Designing an antibody Fv against a plant C2 domain

This site poses a problem of mixed chemistry: acidic, basic and aromatic side chains lie close together on exposed strands and loops, so a group that suits one neighbor may repel the next. The target is the C2 domain of Arabidopsis thaliana Multiple C2 domain and transmembrane region protein 6.

Target sequence: MNKLVVEIVDASDLMPKDGQGSASPFVEVEFDEQRQRTQTRFKDLNPQWNEKLVFNVGDLKRLNNKTVDVTVYDDRRDNQPGKFLGRVKIAGAVVPLSESESGVQRYPLDK

Starting Fv: VH: QITLKESGPTLVKPTQTLTLTCTFSGFSLKVSYKHVSWIRQPPGKALEWLALIKSDDKKKNNPSLKSRLTVTKDTSKNQVVLTMTNMDPVDTATYYCARVDPSGSMDYWGQGTLVTVSS VL: DIQMTQSPSSLSTSVGDRVTITCRASQGIGKSLAWYQQKPGKAPKLLIYEASNLESGVASRFSGSGSGTDFTFTISSLQPEDVATYFCQQGSYYPFTFGQGTKLEIK

Co-folded model of the target and the binder:
């Protein structure tokens, strides 16, 4: 069974958008009807997660038509609207097909 | 305080289309990572997840119901609408709407509405 | 679809007893596992999210543990108001799926 491994290392300089002064970020990754998330880092604008999220890949030929949707959220508790802090969409066509071709890349967050 | 409430017909004839509205308050789908799901529970049976609509209008449907389901939202009215075509007596169930948090859990539920499909 | 298998299907025990319910996923779901309580005629109530986190306002006698495929829900000291059906639910794969439930009674 083919697997997609997404390692969420860290983020830096996260900006809370509603003037709260801090955020408690986690990362959600969606791929091909699958979703996983990191743990929340409590009140940390420069969080470090070092988590591997593993997804099933059905048809490798169709990977080119899929995206890896990475969204950073502020984990707001009870009765508060949550906020996204940014997102990255990574095309399946650029995903390395072997571990030896993989590496750590830093992406600017949109929005 | 967060509330959700289901509204719509309680009796539907076989082959008809069911339309249910979830009206919610205390949160918004406009800029939030919160989502709304529809779930049903036939009498005495397990819960079955039906569909989800996200704040960014992305939708997920239970593939076992294929094209019978349509979910839409009106963020200005804080409403989500479920449409389910070609109703059958086996679709008799209590229908719930619920808020989905980023853990994939449903943290607030409506009280539910029983929909009976009968001649 | 991810099959969620609960055990036991029913349980009858005494006030003050420790209750353990298990849930197994047909493939790995990380920690995206919730536990719900449902009383007759009522909507489910979320008790535990992300396998082990207690929802706000839920009594501390409830707890959860596990990751991957095997999960456990525990009531440390059963109270009369805990008579209900308990469900697990996975949130890693669409469609979201529920266990068949465990009916808990007091003898």
């Amino acid at each position: 069974m083919n697997k997609l491994v997404v390692e969420i290392v860290d983020a830096s300089d996260l900006m809370p958008k509603d003037g709260q002064g801090s955020a408690s970020p986690f990362v959600e990754v969606e791929f091909d009807e699958q979703r996983q998330r990191t743990q929340t880092r409590f009140k940390d604008l420069n969080p470090q997660w070092n988590e591997k999220l593993v997804f099933n890949v059905g048809d490798l030929k169709r990977l080119n038509n899929k995206t890896v949707d990475v969204t950073v959220y502020d984990d707001r508790r009870d009765n508060q609207p949550g906020k996204f802090l940014g997102r990255v969409k990574i095309a399946g066509a650029v995903v390395p097909l072997s571990e030896s071709e993989s590496g750590v890349q830093r992406y600017p967050l949109d929005k | 305080q967060i509330t959700l409430k289901e509204s719509g017909p309680t009796l539907v004839k076989p082959t008809q289309t069911l339309t249910l509205t979830c009206t919610f308050s205390g949160f918004s789908l406009k800029v939030s990572y919160k989502h709304v799901s529809w779930i049903r529970q036939p009498p005495g049976k397990a819960l079955e997840w039906l569909a989800l609509i996200k704040s960014d209008d992305k939708k997920k449907n239970n593939p076992s119901l294929k094209s019978r389901l349509t979910v839409t939202k009106d963020t200005s009215k804080n409403q989500v609408v479920l449409t389910m075509t070609n109703m059958d007596p086996v679709d008799t169930a209590t229908y719930y709407c619920a808020r989905v948090d980023p853990s994939g859990s449903m943290d607030y539920w409506g009280q539910g509405t029983l929909v009976t499909v009968s001649s | 679809d991810i099959q969620m298998t609960q055990s036991p299907s029913s349980l009858s025990t005494s006030v003050g007893d420790r209750v353990t319910i298990t849930c197994r996923a047909s493939q790995g779901i990380g920690k995206s596992l919730a536990w719900y309580q449902q009383k007759p005629g009522k909507a489910p109530k979320l008790l535990i999210y992300e396998a082990s986190n207690l929802e706000s306002g839920v009594a501390s006698r409830f707890s959860g543990s596990g990751s991957g495929t095997d999960f456990t829900f525990t009531i440390s000291s059963l109270q009369p108001e805990d008579v209900a059906t308990y469900f697990c639910q996975q949130g890693s794969y669409y469609p979201f799926t529920f266990g068949q439930g465990t009916k808990l009674e007091i003898k």

Binder residues carry the label VH or VL and are numbered sequentially along each chain. Every gain, loss or tie described here, like every structure, is computed rather than measured. Each trial modifies the parent sequence, meaning the best design so far.

1. VL serine 92 to valine alters a CDR-L3 residue whose backbone hydrogen-bonds to the backbone of target Arg35. The predicted effect on affinity is detrimental, and the parent stays. The variant has no reliable pose, and a backbone bond alone does not explain a side-chain preference.

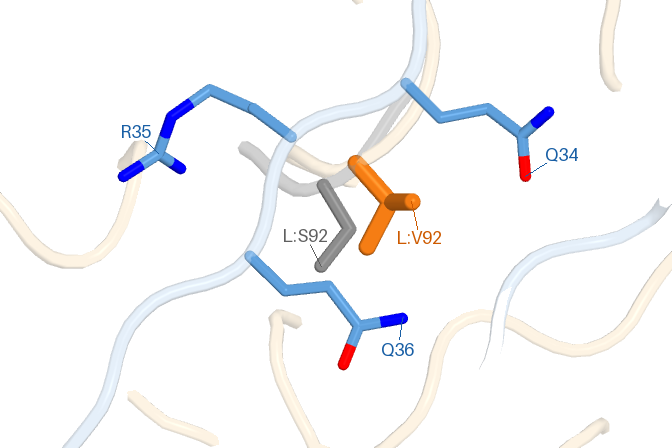
VL serine 92 to valine beside target Gln34, Arg35 and Gln36, with the old side chain gray, the new one orange and the target blue. The close-ups each come from a single predicted structure, whose polar contacts are dashed; a bond that most other predictions lack is treated as absent in the text.

2. VL glutamate 50 to arginine, glycine 91 to histidine and tyrosine 94 to arginine come together. VL Glu50 rests against target Arg37, the VL Gly91 backbone bonds to target Arg35, and VL Tyr94 engages target Glu30, Glu33 and Arg35. Prediction places the trio far below the parent sequence, and it is dropped. No dependable pose emerges; new arginines near target arginines may be repelled, but no single substitution can be blamed.

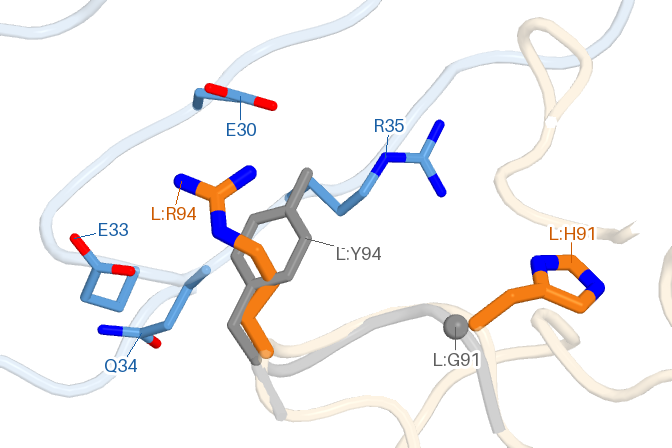
VL tyrosine 94 to arginine and glycine 91 to histidine, overlaid on the parent's pose near target Glu30, Glu33 and Arg35.

3. VH lysine 60 to arginine changes a CDR-H2 residue salt-bridged to target Glu33. Put simply, the binder is expected to stick less tightly, so lysine stays. The pose is uncertain, but since charge is preserved, the larger guanidinium group may fit poorly.

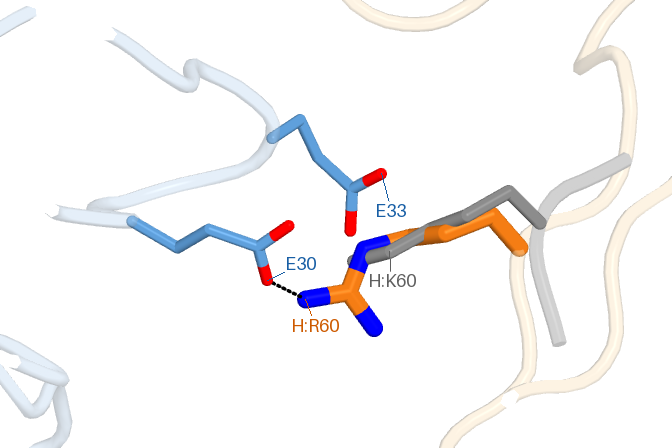
VH lysine 60 to arginine, with target Glu30 and Glu33.

4. VL tyrosine 94 to phenylalanine removes the hydroxyl from a residue that hydrogen-bonds to target Glu30 and lies against Glu33 and Arg35. Here the substitution lowers predicted binding and is discarded. Without a trustworthy pose, loss of the Glu30 bond is only the likely cause.

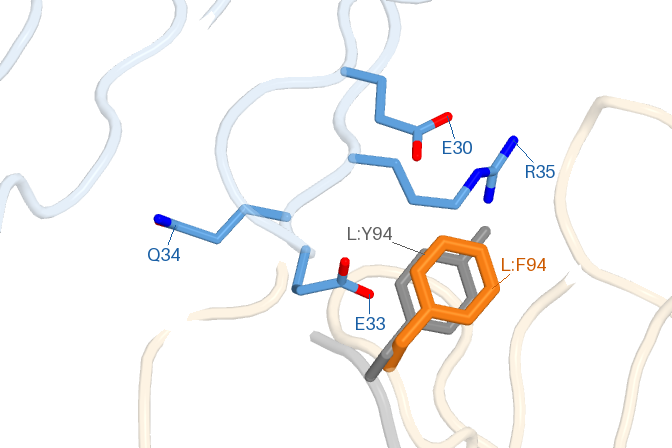
VL tyrosine 94 to phenylalanine, with target Glu30, Glu33 and Arg35.

5. VH tyrosine 33 to arginine joins VL tyrosine 49 to tryptophan and VL tyrosine 93 to leucine. The first tyrosine, in CDR-H1, contacts target Tyr73, Gly82 and the Arg76 backbone; the second, in the framework, meets target Arg77; the third meets target Gln34 and Asn56. The computed effect on affinity is strongly detrimental, and none is kept. No pose is secure, and the cost cannot be divided among the three.

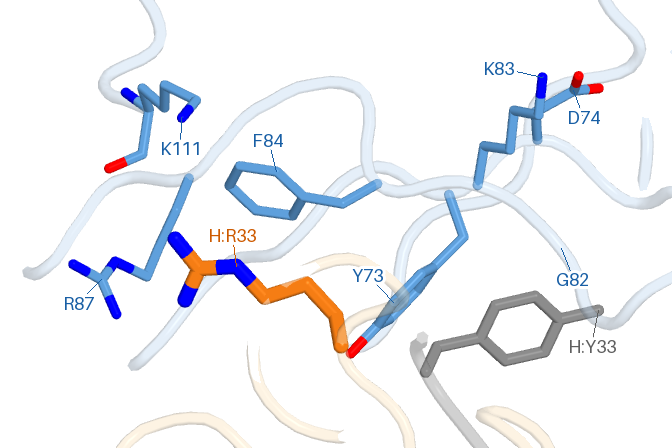
VH tyrosine 33 to arginine, with target Tyr73, Gly82 and Phe84.

6. VH lysine 60 to histidine replaces the salt-bridge partner of target Glu33. Prediction places this variant above the parent sequence, which it replaces. VH His60 hydrogen-bonds to both target Glu30 and Glu33, suggesting that a compact polar ring suits this acidic pair better than a long cation. Elsewhere, VH Val31 gains a backbone bond to target Phe84, and VH Tyr33 reaches target Phe26.

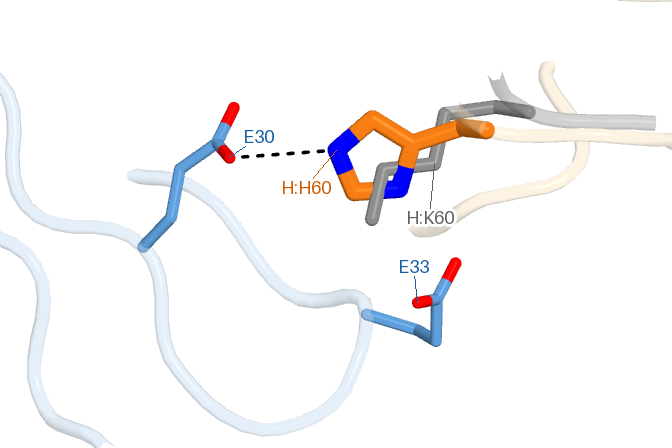
VH lysine 60 to histidine, with target Glu30 and Glu33.

7. VH tyrosine 108 to histidine alters a CDR-H3 position without persistent target contact. Put simply, the binder is predicted to stick about as before, and the parent stays. Histidine finds no steady partner either. The two secondary contacts gained in trial 6 disappear, so they probably contribute little.

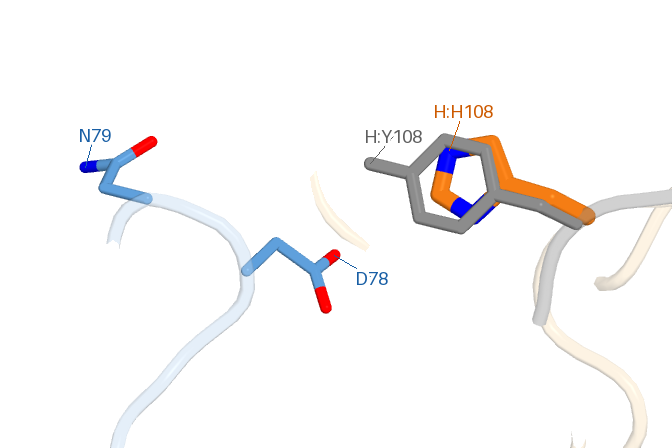
VH tyrosine 108 to histidine, with target Asp78 and Asn79.

8. VH tyrosine 33 to arginine now comes alone. The tyrosine nestles among target Phe26, Tyr73, Asp74, Asp75 and Gly82 and bonds to the Arg76 backbone. Here modelled binding falls sharply, so tyrosine stays. Arginine lies against target Tyr73 and Phe84, close to the positive Arg87, while VH His60 loses target Glu30. Lost aromatic packing and charge repulsion probably outweigh the contacts that CDR-H3 gains.

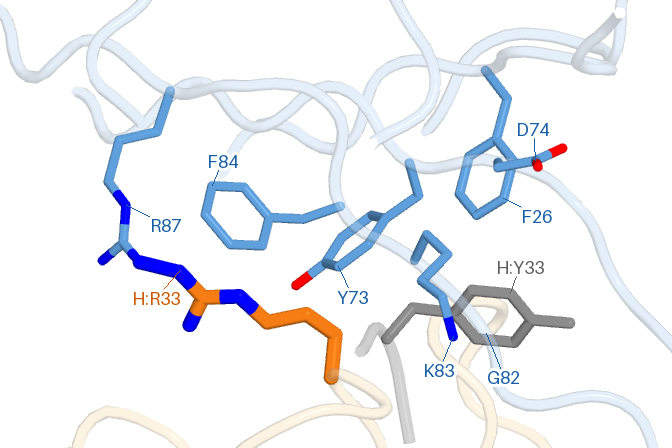
VH tyrosine 33 to arginine, with target Phe26, Tyr73, Phe84 and Arg87.

9. VH tyrosine 33 to lysine, VH histidine 60 to phenylalanine and VL serine 92 to asparagine change, respectively, that same aromatic contact, the partner of target Glu30 and Glu33, and a backbone partner of target Arg35. The expected effect on affinity is severely detrimental, and all are dropped. The pose is unresolved; lost ring packing and lost hydrogen bonds could both contribute.

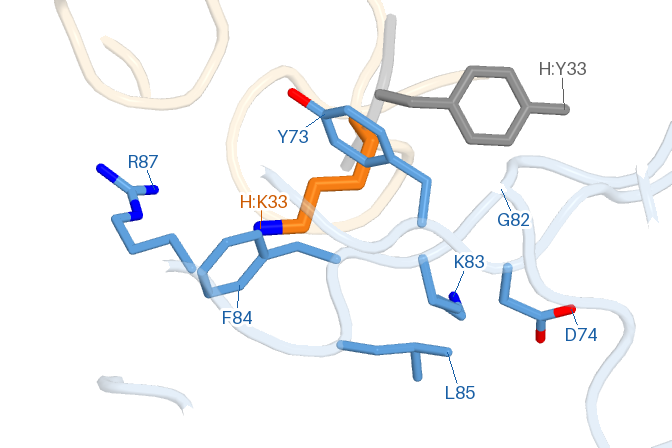
VH tyrosine 33 to lysine, overlaid on the parent's pose near target Tyr73, Phe84 and Arg87.

10. VL tyrosine 94 to asparagine shortens the side chain spanning target Glu30, Glu33 and Arg35. Prediction places it below the parent sequence, which stands. Asparagine hydrogen-bonds to target Glu33 and Arg35 but loses Glu30 and the packing against Arg35, and the VH Pro102 backbone also releases that arginine. Taken with trial 4, this suggests that both ring and hydroxyl matter.

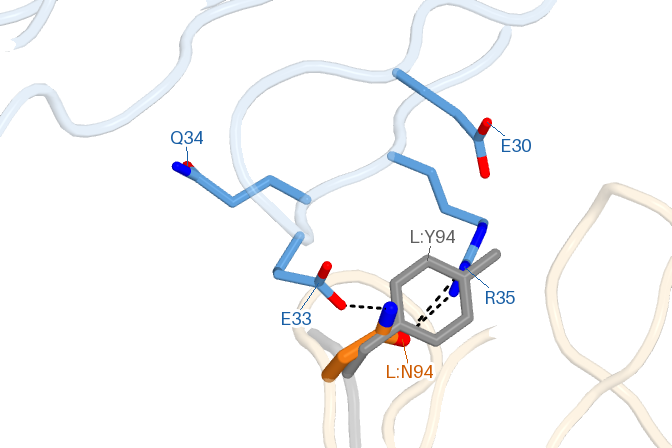
VL tyrosine 94 to asparagine, with target Glu30, Glu33 and Arg35.

11. VH serine 32 to threonine, histidine 60 to tyrosine and serine 103 to arginine are combined. The histidine bonds to target Glu30 and Glu33, whereas both serines merely graze the target. Put simply, the binder is predicted to stick less tightly, and the set is discarded. The pose shifts: VH Arg103 meets target Phe26 and salt-bridges Asp75, VH Thr32 remains peripheral, and VH Tyr60 bonds to target Glu30 but only leans on Glu33. The shift or the lost hydrogen bond may offset the new contacts.

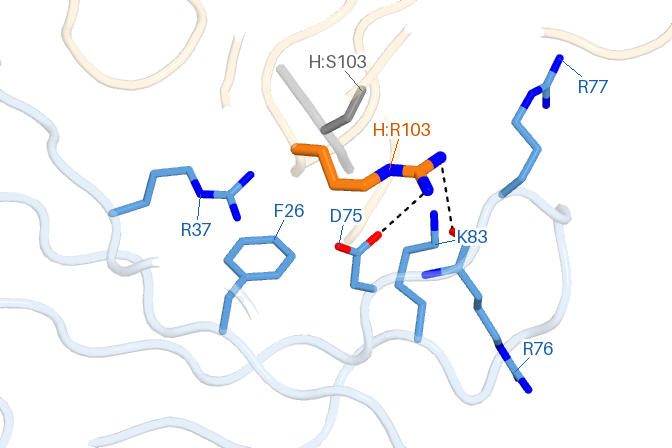
VH serine 103 to arginine near target Phe26, Asp75 and Arg76, with the parent overlaid on the variant's pose.

12. VH lysine 34 to tyrosine, aspartate 56 to isoleucine and serine 103 to glycine come next. Of these, only VH Asp56 has a firm contact, a salt bridge to target Arg87. Here computed binding holds roughly steady, and the parent stays. VH Ile56 rests on target Phe84, the VH Gly103 backbone bonds to target Arg35, and VH Tyr34 skims the surface. These gains may balance the lost salt bridge.

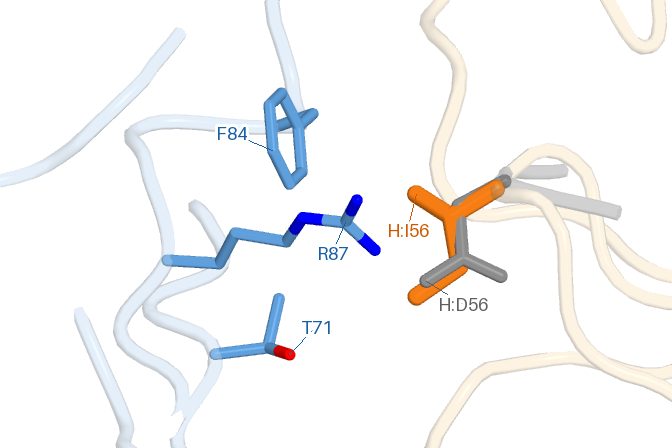
VH aspartate 56 to isoleucine, with target Thr71, Phe84 and Arg87.

13. VH proline 102 to lysine changes a CDR-H3 residue that lies on target Phe26 and bonds through its backbone to target Arg35. The predicted effect on affinity is beneficial, and the substitution is carried forward. Lysine keeps both contacts and adds a salt bridge to target Asp75, the likely source of the gain. It also lies against the positive target Arg37, where a new salt bridge from VL Glu50 may ease repulsion.

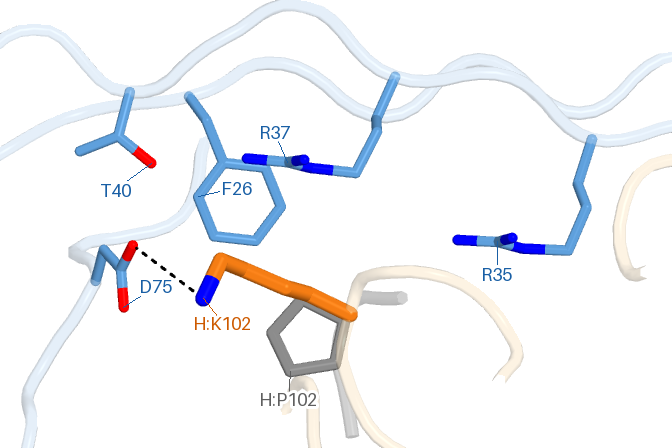
VH proline 102 to lysine, with target Phe26, Arg35, Arg37 and Asp75.

14. VH valine 31 to isoleucine accompanies VL glycine 91 to serine and VL serine 92 to valine. VH Val31 only brushes target Pro81 and Lys83, and both VL residues use their backbones to bond to target Arg35. Prediction places the combination above the parent sequence, and all three are adopted. The backbone bonds persist, and VH Ile31 now rests on target Phe84. That hydrophobic contact may help, but no substitution is isolated. VL Val92 was unfavorable alone in trial 1, so its cost may be outweighed or depend on context.

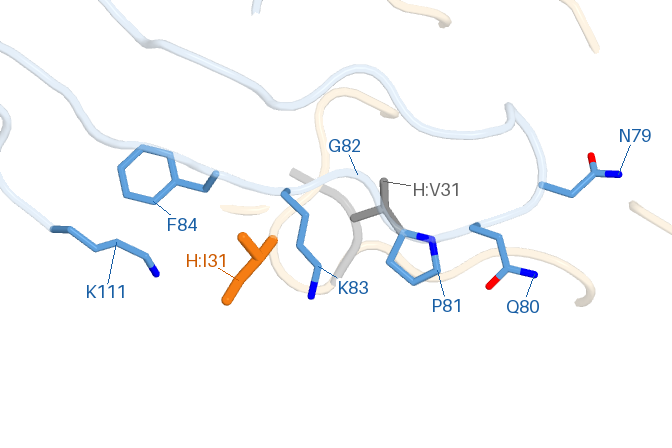
VH valine 31 to isoleucine, with target Pro81, Lys83 and Phe84.

15. VL serine 91 to arginine enlarges a backbone partner of target Arg35. Put simply, the binder is expected to stick far less tightly, so serine stays. No convincing pose is found; a bulky cation probably crowds or repels the target arginine where glycine and serine fit.

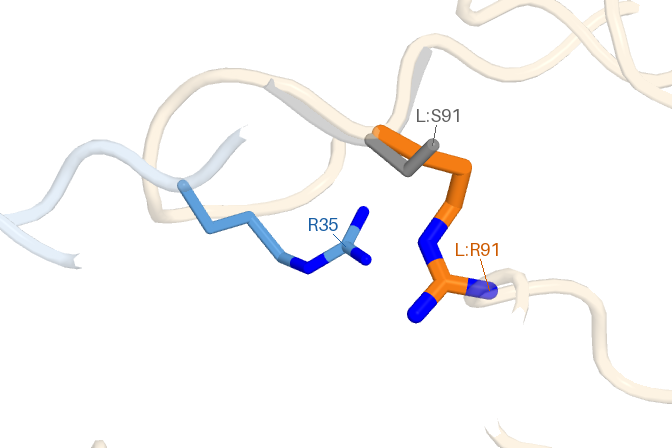
VL serine 91 to arginine, overlaid on the parent's pose beside target Arg35.

16. VH serine 32 to asparagine joins VL glycine 30 to leucine and VL glutamate 55 to glutamine. The serine grazes target Tyr73 and Gly82, and the others lack lasting contacts. Here predicted binding stays about level, and none is retained. VL Leu30 reaches target Gln36 and VH Tyr33 adds target Asp74, while the other two new residues remain peripheral. Extra contact apparently need not bring a net gain.

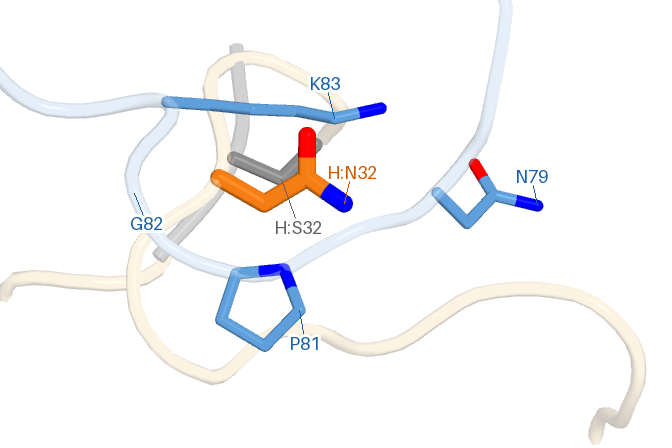
VH serine 32 to asparagine, with target Asn79, Pro81, Gly82 and Lys83.

17. VL isoleucine 29 to valine trims a CDR-L1 residue with no stable target contact. Essentially no effect on affinity is expected, and the parent stays. Valine also has no steady partner, which probably explains the tie.

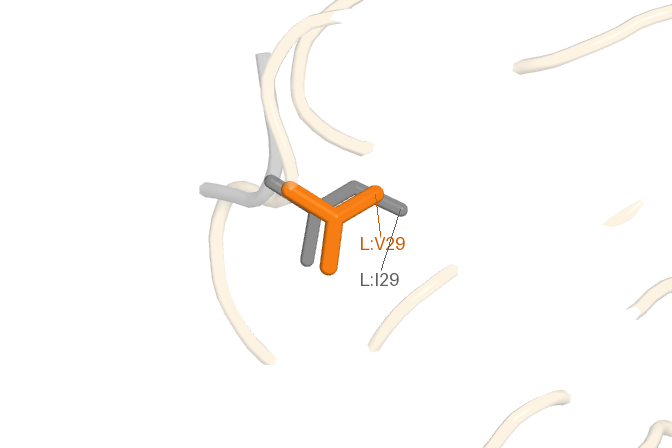
VL isoleucine 29 to valine, with no target residue near enough to draw.

The best design comes from trial 14 and carries VH Ile31, His60 and Lys102 with VL Ser91 and Val92. It is predicted to bind far better than the starting Fv, and its interface is modelled with confidence.

Final Fv: VH: QITLKESGPTLVKPTQTLTLTCTFSGFSLKISYKHVSWIRQPPGKALEWLALIKSDDKKHNNPSLKSRLTVTKDTSKNQVVLTMTNMDPVDTATYYCARVDKSGSMDYWGQGTLVTVSS VL: DIQMTQSPSSLSTSVGDRVTITCRASQGIGKSLAWYQQKPGKAPKLLIYEASNLESGVASRFSGSGSGTDFTFTISSLQPEDVATYFCQQSVYYPFTFGQGTKLEIK

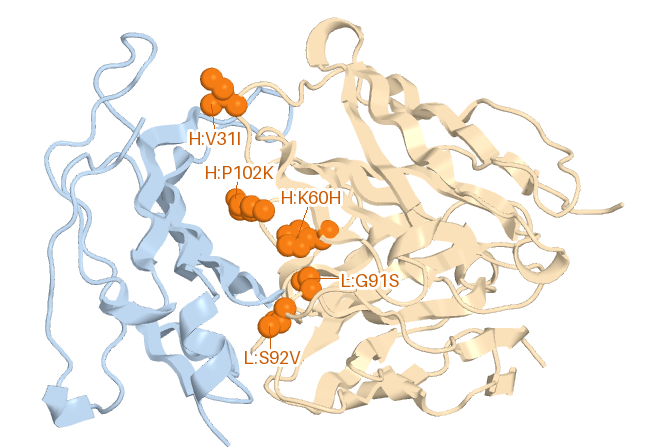
The final complex, with the target pale blue, the binder pale orange and side chains that differ from the start as orange spheres.

The predictions favor two tyrosine anchors: VH Tyr33 against target Phe26, Tyr73 and the adjoining loop, and VL Tyr94 across target Glu30, Glu33 and Arg35. For the acidic patch they prefer histidine at VH 60 over lysine or arginine, alongside salt bridges from VH Lys54 and Lys58. At VH 102 they favor lysine, which can lie along target Phe26 and pair with Asp75. VL Glu50 and VH Asp56 meet target Arg37 and Arg87, respectively, although the latter pairing appears replaceable. A hydrophobic residue at VH 31 may help cover target Phe84, and target Arg35 is held by backbone bonds from CDR-H3 and CDR-L3, with a small residue favored at VL 91.

The predictions argue against replacing either anchor, even conservatively in the case of VL Tyr94, and especially against arginine at VH 33 or VL 91, where it faces the target's own arginines. They offer little reward for substitutions at positions that never reach the target.